# Fitting an antibody to a Streptomyces MarR protein

An asparagine sits in a short loop between two strands of our target, a MarR family protein from Streptomyces. Both chains of the starting antibody Fv reach toward it.

The target sequence: MSTEQVGTLIHDTELLASCRVVGVHMLLCPQPQTAVQLSKDLGMDRLTVTNALKTLEPRGLVSKDQNGLWIGKPSEPAE

The starting antibody: VH: EVKLVESGGGLVAPGGSLKLSCAASGFDVEDYIFSWVRQTPEKRLEWVAYIIDDEDDTYYPDTVKGRFTISRDNAKNTLYLQMSSLKSEDTAIYYCIRWESGKLYWGQGTTLTVSS VL: DVLMTQTPLSLPVSLGDQASISCRSSQTLLDKYGFTYLEWYLQKPGQSPKLLIYRVSNRASGVPDRFSGSGSGTDFTLKISRVEAEDLGVYYCFQLSQPPQTFGGGTKLEIK

Modelled complex:
């Protein structure tokens, strides 16, 4: 479940703390949202949020959908 | 307090060009996603342009792609729709829309008529 | 393009009735990420459309709880539990799951 993903992400020392915070938020609240909304919800500068999302995207933790909204990917794919 | 005011509509001959404006007040345009939606005389609603908040990427349906361009000017707090190669089927009321999760703000609309 | 078919085209009601409006899409609106972007709008004469429901079942800010949305895949429903005079107008469904974004043709809710 997403609880185990959250734990793995919090302890991933190869990511900046801001990336881990954004990543955890997106796993817990994966619904479509904007970078501006994330910035407000997290009290985090918008450029910091955008950079974190772009760092997390190639790791498969977030995606930009067909409308340009950011989504979280809390479910692990079947192996 | 949030206001969107469209302007620039009018009568244009086929093949002509026109630029619509959407003046925003009560918020900064750079912080939001915007779209233009038109309503035809038959009352059909059609999406025609979309601009996102974090990289100004733009999206269009095939019916207007290459002819319409959405843009924003953050200094003037204004959205634009540049339209070219206009056709009679582009006749509609054009609405500027601010998107926010769970909230949309529609302007009052500006009318484009494409007729010879 | 995804075709959005609304039924009925016209729905006459008495005040206080329950009303139910259907929207059917030509393709599934469940995207590859597991989200369904289906919205409902109400347009009163001389006004711009107003958002009622987003992502199938979420009421927009300020929308009364007598409005509810449901559905999945290709079949979606807007219900009004007790129709009031302010609910009269044209209802549109709208999808943004599959580009390009497309609207339904509208359903007029009117007094019998």
């Amino acid at each position: 479940m997403s609880t185990e993903q959250v734990g793995t992400l919090i302890h991933d020392t190869e990511l900046l703390a801001s990336c881990r915070v954004v990543g955890v938020h997106m796993l817990l609240c994966p619904q479509p949202q904007t970078a501006v909304q994330l910035s407000k919800d997290l009290g985090m500068d918008r450029l910091t949020v955008t950079n974190a999302l772009k760092t997390l995207e190639p790791r498969g933790l977030v995606s930009k959908d067909q409308n340009g909204l950011w989504i979280g990917k809390p479910s692990e794919p079947a192996e | 307090e949030v206001k969107l005011v469209e302007s620039g509509g009018g009568l244009v001959a086929p093949g002509g060009s026109l630029k619509l404006s959407c003046a925003a007040s009560g918020f900064d345009v750079e912080d939001y996603i915007f779209s233009w939606v038109r309503q035809t005389p038959e009352k059909r609603l059609e999406w025609v342009a979309y601009i996102i908040d974090d990289e100004d990427d733009t999206y269009y349906p095939d019916t207007v792609k290459g002819r319409f361009t959405i843009s924003r000017d953050n200094a003037k707090n204004t959205l634009y729709l540049q339209m070219s190669s206009l056709k009679s089927e582009d006749t509609a009321i054009y609405y500027c829309i601010r998107w926010e999760s769970g909230k949309l703000y529609w302007g009052q609309g500006t009318t484009l008529t494409v007729s010879s | 393009d995804v075709l959005m078919t609304q039924t009925p085209l016209s729905l006459p009601v008495s005040l206080g009735d329950q009303a139910s409006i259907s929207c059917r899409s030509s393709q599934t609106l469940l995207d590859k990420y597991g989200f369904t972007y289906l919205e409902w709008y109400l347009q009163k004469p001389g006004q711009s459309p107003k958002l009622l429901i987003y992502r199938v079942s979420n009421r927009a800010s300020g929308v009364p709880d007598r409005f509810s949305g449901s559905g999945s895949g290709t079949d979606f429903t807007l219900k009004i539990s007790r129709v009031e005079a302010e609910d009269l107008g044209v209802y549109y469904c709208f999808q943004l799951s599959q580009p390009p974004q497309t609207f339904g043709g509208g359903t007029k809710l009117e007094i019998k």

Every structure and every effect on binding here is computed rather than measured. Numbering is sequential along each chain. Binder residues carry VH or VL, and the rest, like that asparagine, N67, belong to the target.

1. Is VL L96->A bad news for binding? No, predicted binding rises. This CDR-L3 position hydrogen bonds to N67 through its backbone, so alanine keeps the bond. The only new contact puts VL D31 near the similarly charged D65, which doesn't explain the gain. This mutant becomes the best design so far.

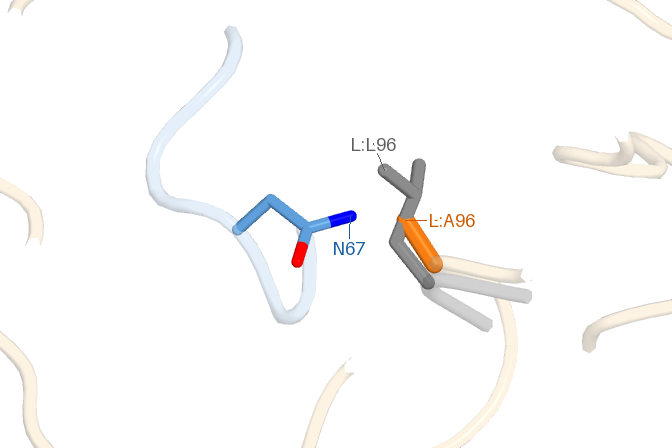
VL L96->A beside target N67, with the old side chain gray, the new one orange and the target blue. Throughout, dashed lines are the polar contacts of just the one model drawn; the text follows the consensus of the predictions, so the two can differ.

2. Relative to the best design so far, is VH E100->N a tighter or a looser binder? Much looser, by prediction. The CDR-H3 glutamate forms a salt bridge with K40, which neutral asparagine cannot do. The mutant has no reliable placement on the target, though, so the cause is uncertain. Glutamate stays.

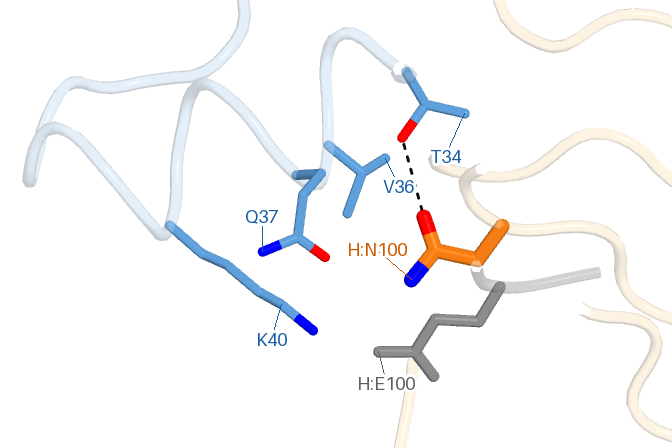
VH E100->N with target T34, V36, Q37 and K40.

3. Imagine changing only VH I52->G. How would affinity compare? It is predicted to be far higher. The CDR-H2 isoleucine just grazes K64, N67 and G68, and glycine makes no lasting contact. Around it, VH I33 settles onto G68, VH W99 trades T34 for N67, and VH D54 gains a salt bridge with K54, while VH E100 loses its bridge to K40. Removing bulk probably lets the target's loop seat more closely. The glycine is carried forward.

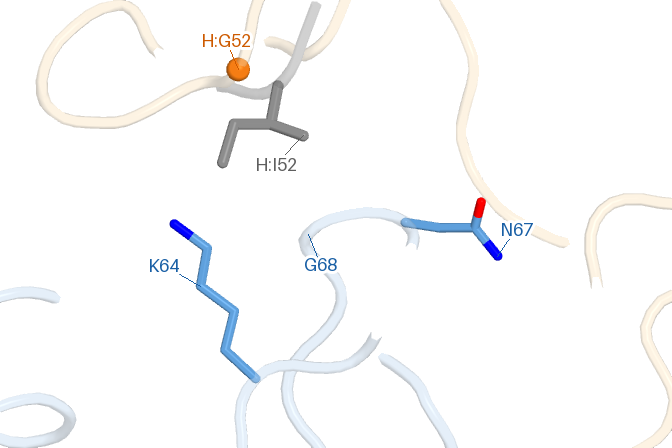
VH I52->G with target K64, N67 and G68.

4. Would VL Y37->I be worth keeping? No, modelled binding declines sharply. This CDR-L1 tyrosine lies against P32, D65 and L69 and hydrogen bonds to D65. Isoleucine has neither the reach nor the hydroxyl, which may be why the mutant finds no convincing fit.

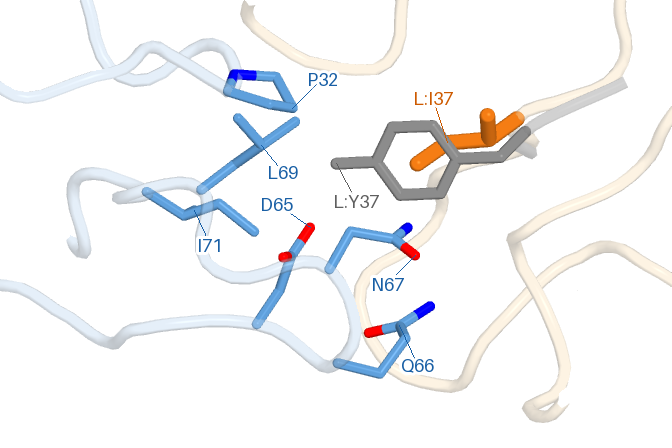
VL Y37->I laid onto the earlier design's pose, with target P32, D65, Q66, N67, L69 and I71.

5. Does VH Y50->N spell trouble for binding? Yes, predicted binding suffers badly. The CDR-H2 tyrosine rests against N67 and hydrogen bonds to its backbone. Asparagine is polar but apparently too short, and only brushes N67. Farther away, VH Y32 and VH K103 lose hydrogen bonds to K40 and Q37, respectively, and VH E100 lifts off T34.

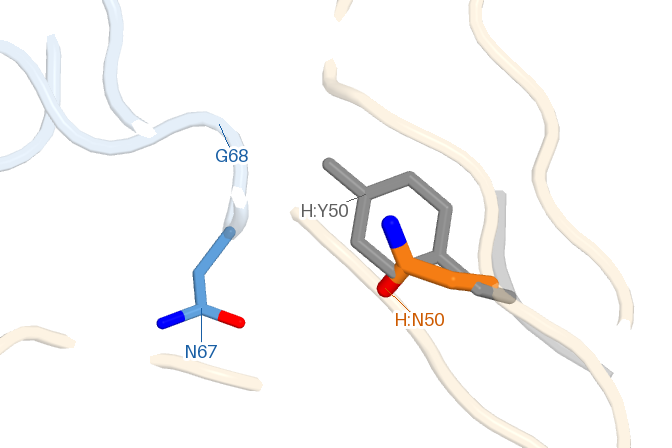
VH Y50->N with target N67 and G68.

6. Is a mutant combining VH Y32->W, VH D54->G, VL Y33->L and VL F35->L tighter or looser? Far looser in the prediction. Beforehand, VH Y32 meets V36 and K40, VH D54 pairs with K54, and the two VL rings together cover Q31, P32, S63, D65 and I71. The mutations enlarge one ring, remove a charge and replace two flat side chains with branched ones. No trustworthy complex emerges, and no single mutation can take the blame.

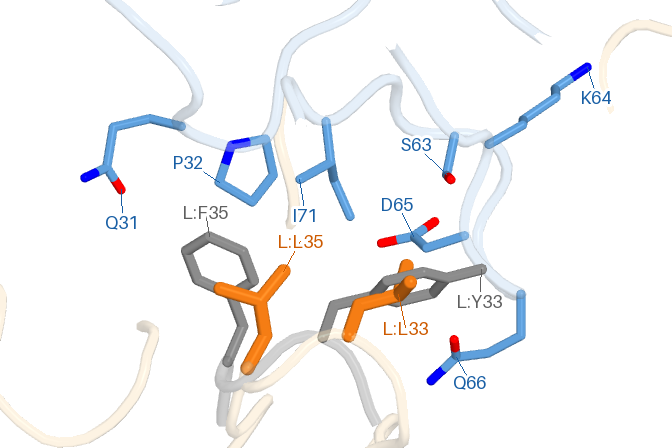
VL Y33->L and VL F35->L with target Q31, P32, S63, D65 and I71.

7. Suppose the only difference is VH Y50->V. Where does affinity land? Far below the best design so far, as computed. Valine has no stable hold on the target, so the packing and backbone bond at N67 vanish, as does the bond from VH K103 to Q37. With a small polar and a small greasy replacement both faring poorly, the position seems to need tyrosine's reach.

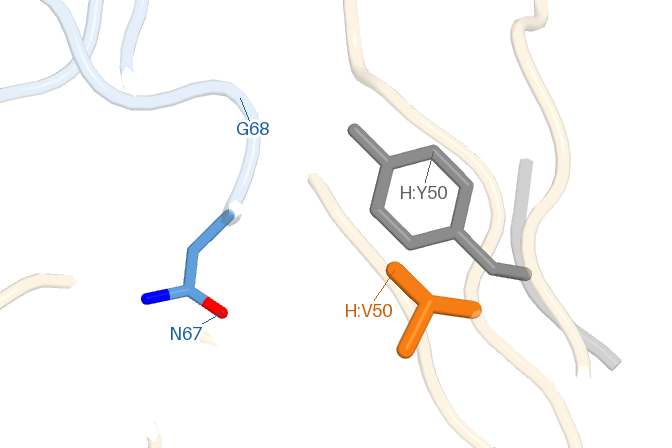
VH Y50->V with target N67 and G68.

8. Would it pay to adopt VH D31->G, VH Y50->W, VL Y33->F and VL Y37->A together? No, expected binding falls steeply. The mutations remove the VH D31 charge that pairs with R46, along with the tyrosines that hydrogen bond to N67 and D65. VL Y33 keeps its ring but loses its hydroxyl. The mutant's position on the target is uncertain, and the individual effects can't be separated.

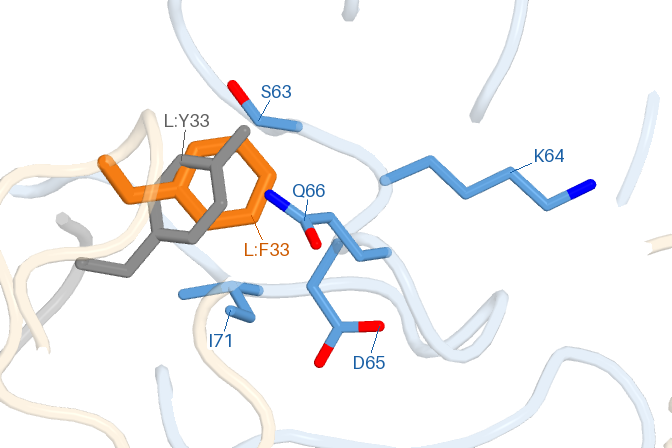
VL Y33->F with target S63, K64, D65, Q66 and I71.

9. Is VH S101->K bad news? Yes, modelled binding takes a heavy hit. This small CDR-H3 serine only skims L69, yet with lysine the antibody has no dependable fit. A long, charged side chain may be hard to accommodate here, though the contacts don't establish that.

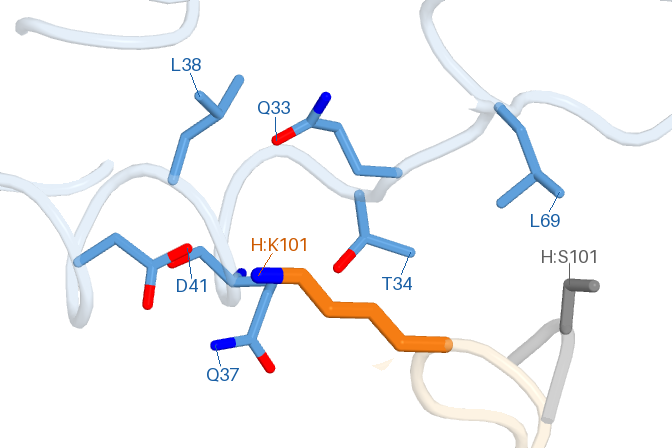
VH S101->K laid onto the earlier design's pose, with target Q33, T34, Q37, L38, D41 and L69.

10. Does VH D54->T tighten or loosen the grip? It is predicted to loosen it greatly. The CDR-H2 aspartate forms a salt bridge with target K54, while threonine makes no persistent contact. Neighbouring VH E55 also loses its bridge to that lysine, and VH Y32 its bond to K40. Negative charge probably helps hold this loop against the target's helix.

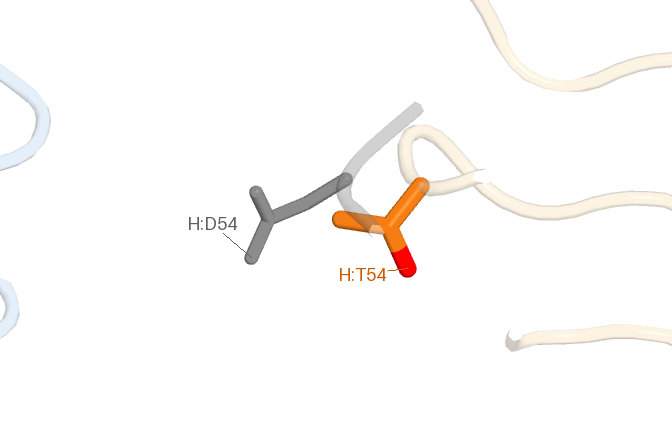
VH D54->T with the old binder laid onto the new pose and no target residue close enough to draw.

11. Picture a version with VH E30->Y, VH D31->W, VH D54->Q and VL Y33->S. How does its affinity compare? The prediction is much lower. VH Y30 gains packing and a backbone hydrogen bond with R46, and VH W31 spreads over V36, S39 and R46. But the aspartates' salt bridges to R46 and K54 are gone, VH Q54 only grazes R46 and T50, and VL S33 scarcely reaches I71. The added aromatic contact apparently can't cover the combined losses.

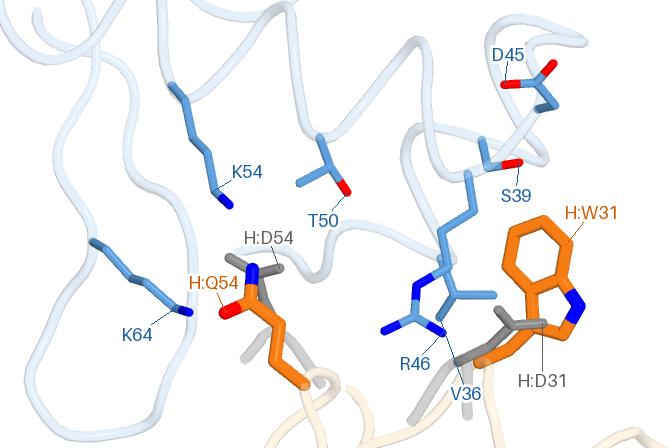
VH D31->W and VH D54->Q with target V36, S39, R46, T50 and K54.

12. Is VH Y32->Q a keeper? No, computed binding declines. The CDR-H1 tyrosine leans on V36 and hydrogen bonds to K40, whereas glutamine hardly meets V36. VH D31 loses its packing on V36 and R46, and VH D54 its bridge to K54. New salt bridges, VH E30 to R46 and VH D53 to K64, don't compensate. The ring may help position the surrounding loop.

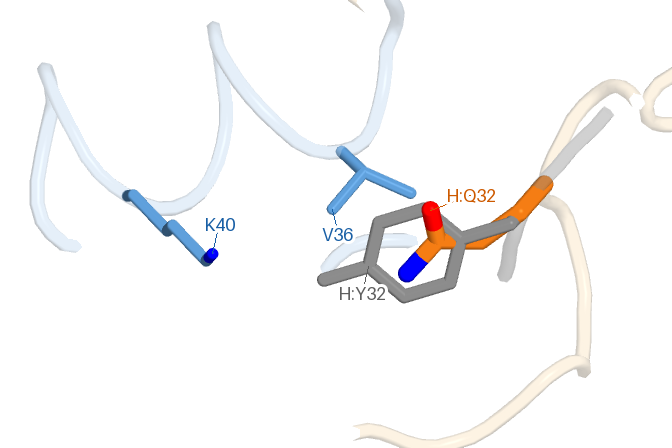
VH Y32->Q with target V36 and K40.

13. Do VH E30->D, VH I33->N, VH W99->H and VL Q101->Y together hurt binding? Yes, severely, according to the prediction. VH D30 gains a backbone hydrogen bond with R46, and VL Y101 keeps the bond to N67 while adding one to Q66's backbone. However, VH H99 gives up the tryptophan's packing on N67 and L69, and VH N33 only brushes N67 and G68. VH Y50, VH E55 and VH E100 lose contacts too. Poorer packing around N67 is a plausible cause, but no mutation is isolated.

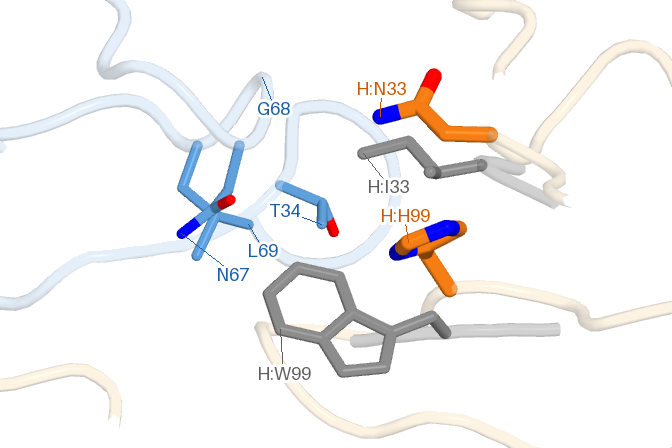
VH I33->N and VH W99->H with target T34, N67, G68 and L69.

14. Is VH I33->N alone tighter or looser than the best design so far? Neither, as predicted affinity is about the same. Packing on G68 gives way to hydrogen bonds with the N67 and G68 backbone. VH D53 gains a bridge to K64, and VH Y32 loses its bond to K40. The trade looks even, suggesting that the previous mutant's drop involves its other mutations. Isoleucine stays.

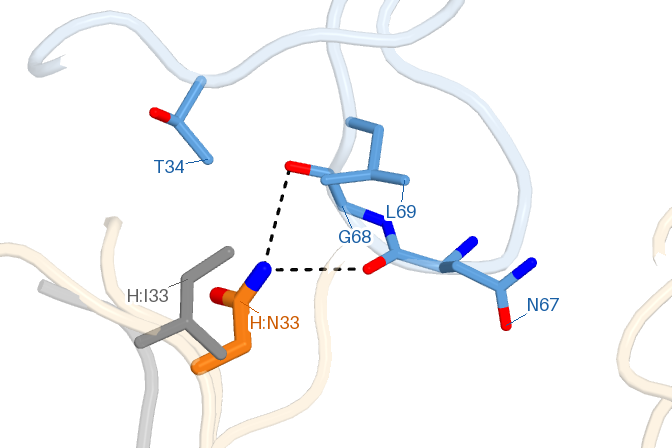
VH I33->N with target T34, N67, G68 and L69.

15. Imagine swapping just VL R55->K. What happens to affinity? It comes out far lower in the model. The CDR-L2 arginine makes only glancing contact with Q31 and P32, and lysine preserves its charge, yet the mutant can't be placed with confidence. Those light contacts don't explain so large an effect, but charge alone seems insufficient.

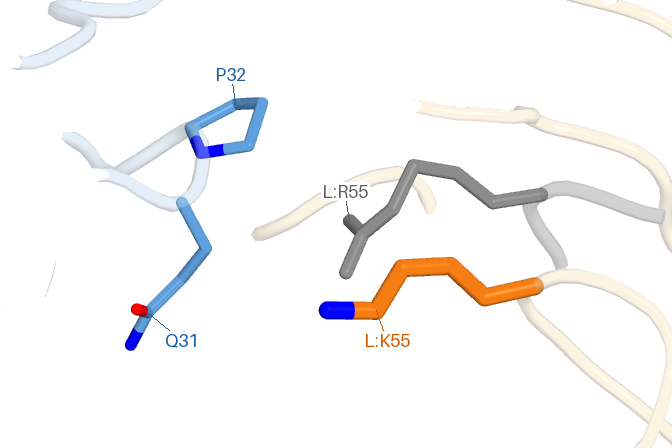
VL R55->K with target Q31 and P32.

16. Would VH E100->I earn its place? No, predicted binding drops a long way. Glutamate rests against T34, while isoleucine merely skims V36, Q37 and K40. The links from VH D54 to K54 and VH K103 to Q37 also break. Since asparagine fares poorly too, and the best design so far lacks the K40 salt bridge, glutamate may matter mainly for how it seats CDR-H3.

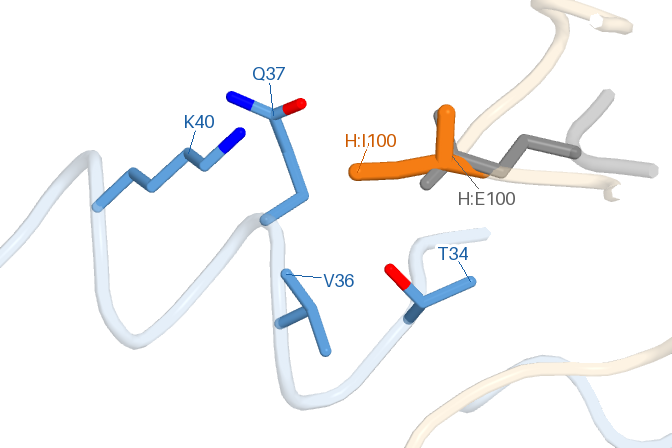
VH E100->I with target T34, V36, Q37 and K40.

17. Is the combination of VH I33->M, VH L104->S, VL Y33->H and VL Q101->N bad news? No, modelled binding improves. The longer, flexible VH M33 keeps G68 and reaches L69, and VH D53 gains a salt bridge with K64. VL H33 holds D65 and I71 but releases S63, while the shorter VL N101 loses the hydrogen bond to N67. VH position 104 has no lasting contact either way. The mutations can only be credited as a group, and all four are carried forward.

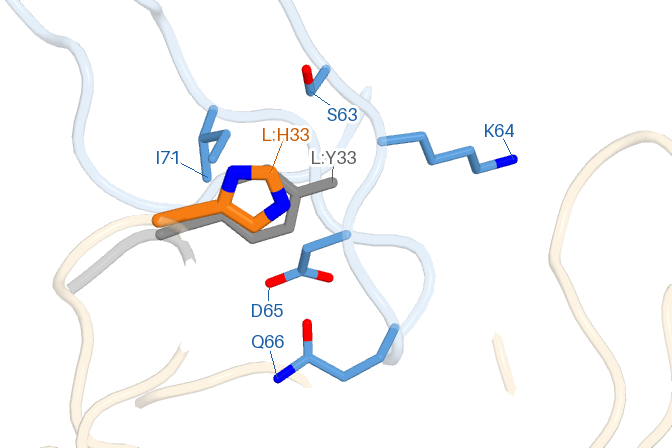
VL Y33->H with target S63, K64, D65, Q66 and I71.

18. Does VH D57->T make a tighter or a looser binder? Neither, with computed affinity roughly unchanged. This CDR-H2 position doesn't consistently engage the target with either side chain, which probably explains its tolerance. VH M33 slips off L69 at no clear cost, hinting that this contact is dispensable. The mutation isn't kept.

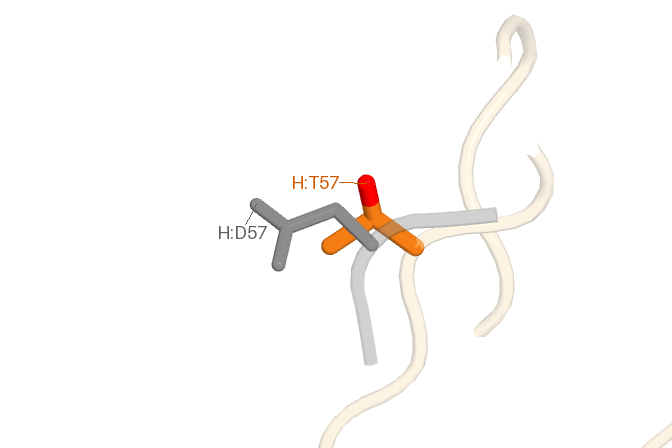
VH D57->T, with no target residue close enough to draw.

The best design overall is mutant 17, predicted to bind far better than the start, with a confidently modelled interface. It carries VH I33->M, VH I52->G, VH L104->S, VL Y33->H, VL L96->A and VL Q101->N.

Its sequence: VH: EVKLVESGGGLVAPGGSLKLSCAASGFDVEDYMFSWVRQTPEKRLEWVAYIGDDEDDTYYPDTVKGRFTISRDNAKNTLYLQMSSLKSEDTAIYYCIRWESGKSYWGQGTTLTVSS VL: DVLMTQTPLSLPVSLGDQASISCRSSQTLLDKHGFTYLEWYLQKPGQSPKLLIYRVSNRASGVPDRFSGSGSGTDFTLKISRVEAEDLGVYYCFQASQPPNTFGGGTKLEIK

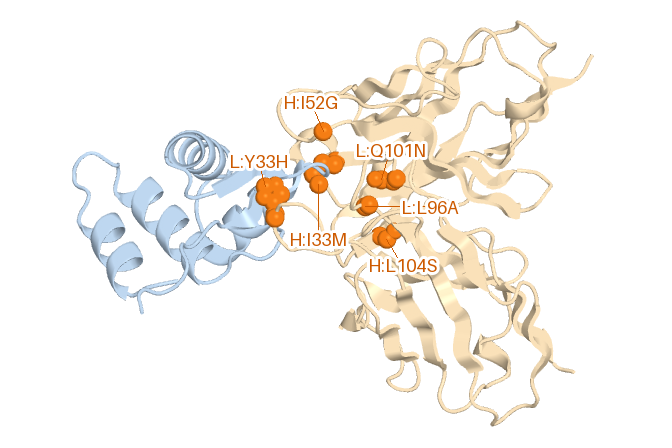
The whole final complex, with the target pale blue, the binder pale orange and side chains that differ from the start as orange spheres.

So what does this target want? The predictions favor a close fit around its Q66 and N67 loop, with large aromatics at VH Y50 and VH W99 and backbone hydrogen bonds from VL A96 and VL S97. Small residues are favored nearby, namely glycine at VH 52 and alanine at VL 96. VH 33 accepts either hydrophobic packing or hydrogen bonding.

On one flank, the predictions favor acids facing the target's basic residues: VH D31 at R46, VH D53 at R46 and K64, and VH D54 and VH E55 at K54. They also favor the VH Y32 ring on V36 and the VH E100 glutamate at T34. On the other flank, the rings of VL H33, VL F35 and VL Y37 cover the patch around P32, D65 and I71, with the tyrosine also hydrogen bonding to D65. Support for several of these, including VH W99, VH D31 and VL F35, comes only from modelled contacts or combined mutants.

The predictions argue against shrinking the tyrosines at VH 32, VH 50 and VL 37, neutralizing VH D54 or VH E100, and putting lysine in place of VH S101 or VL R55, however modest their contacts look.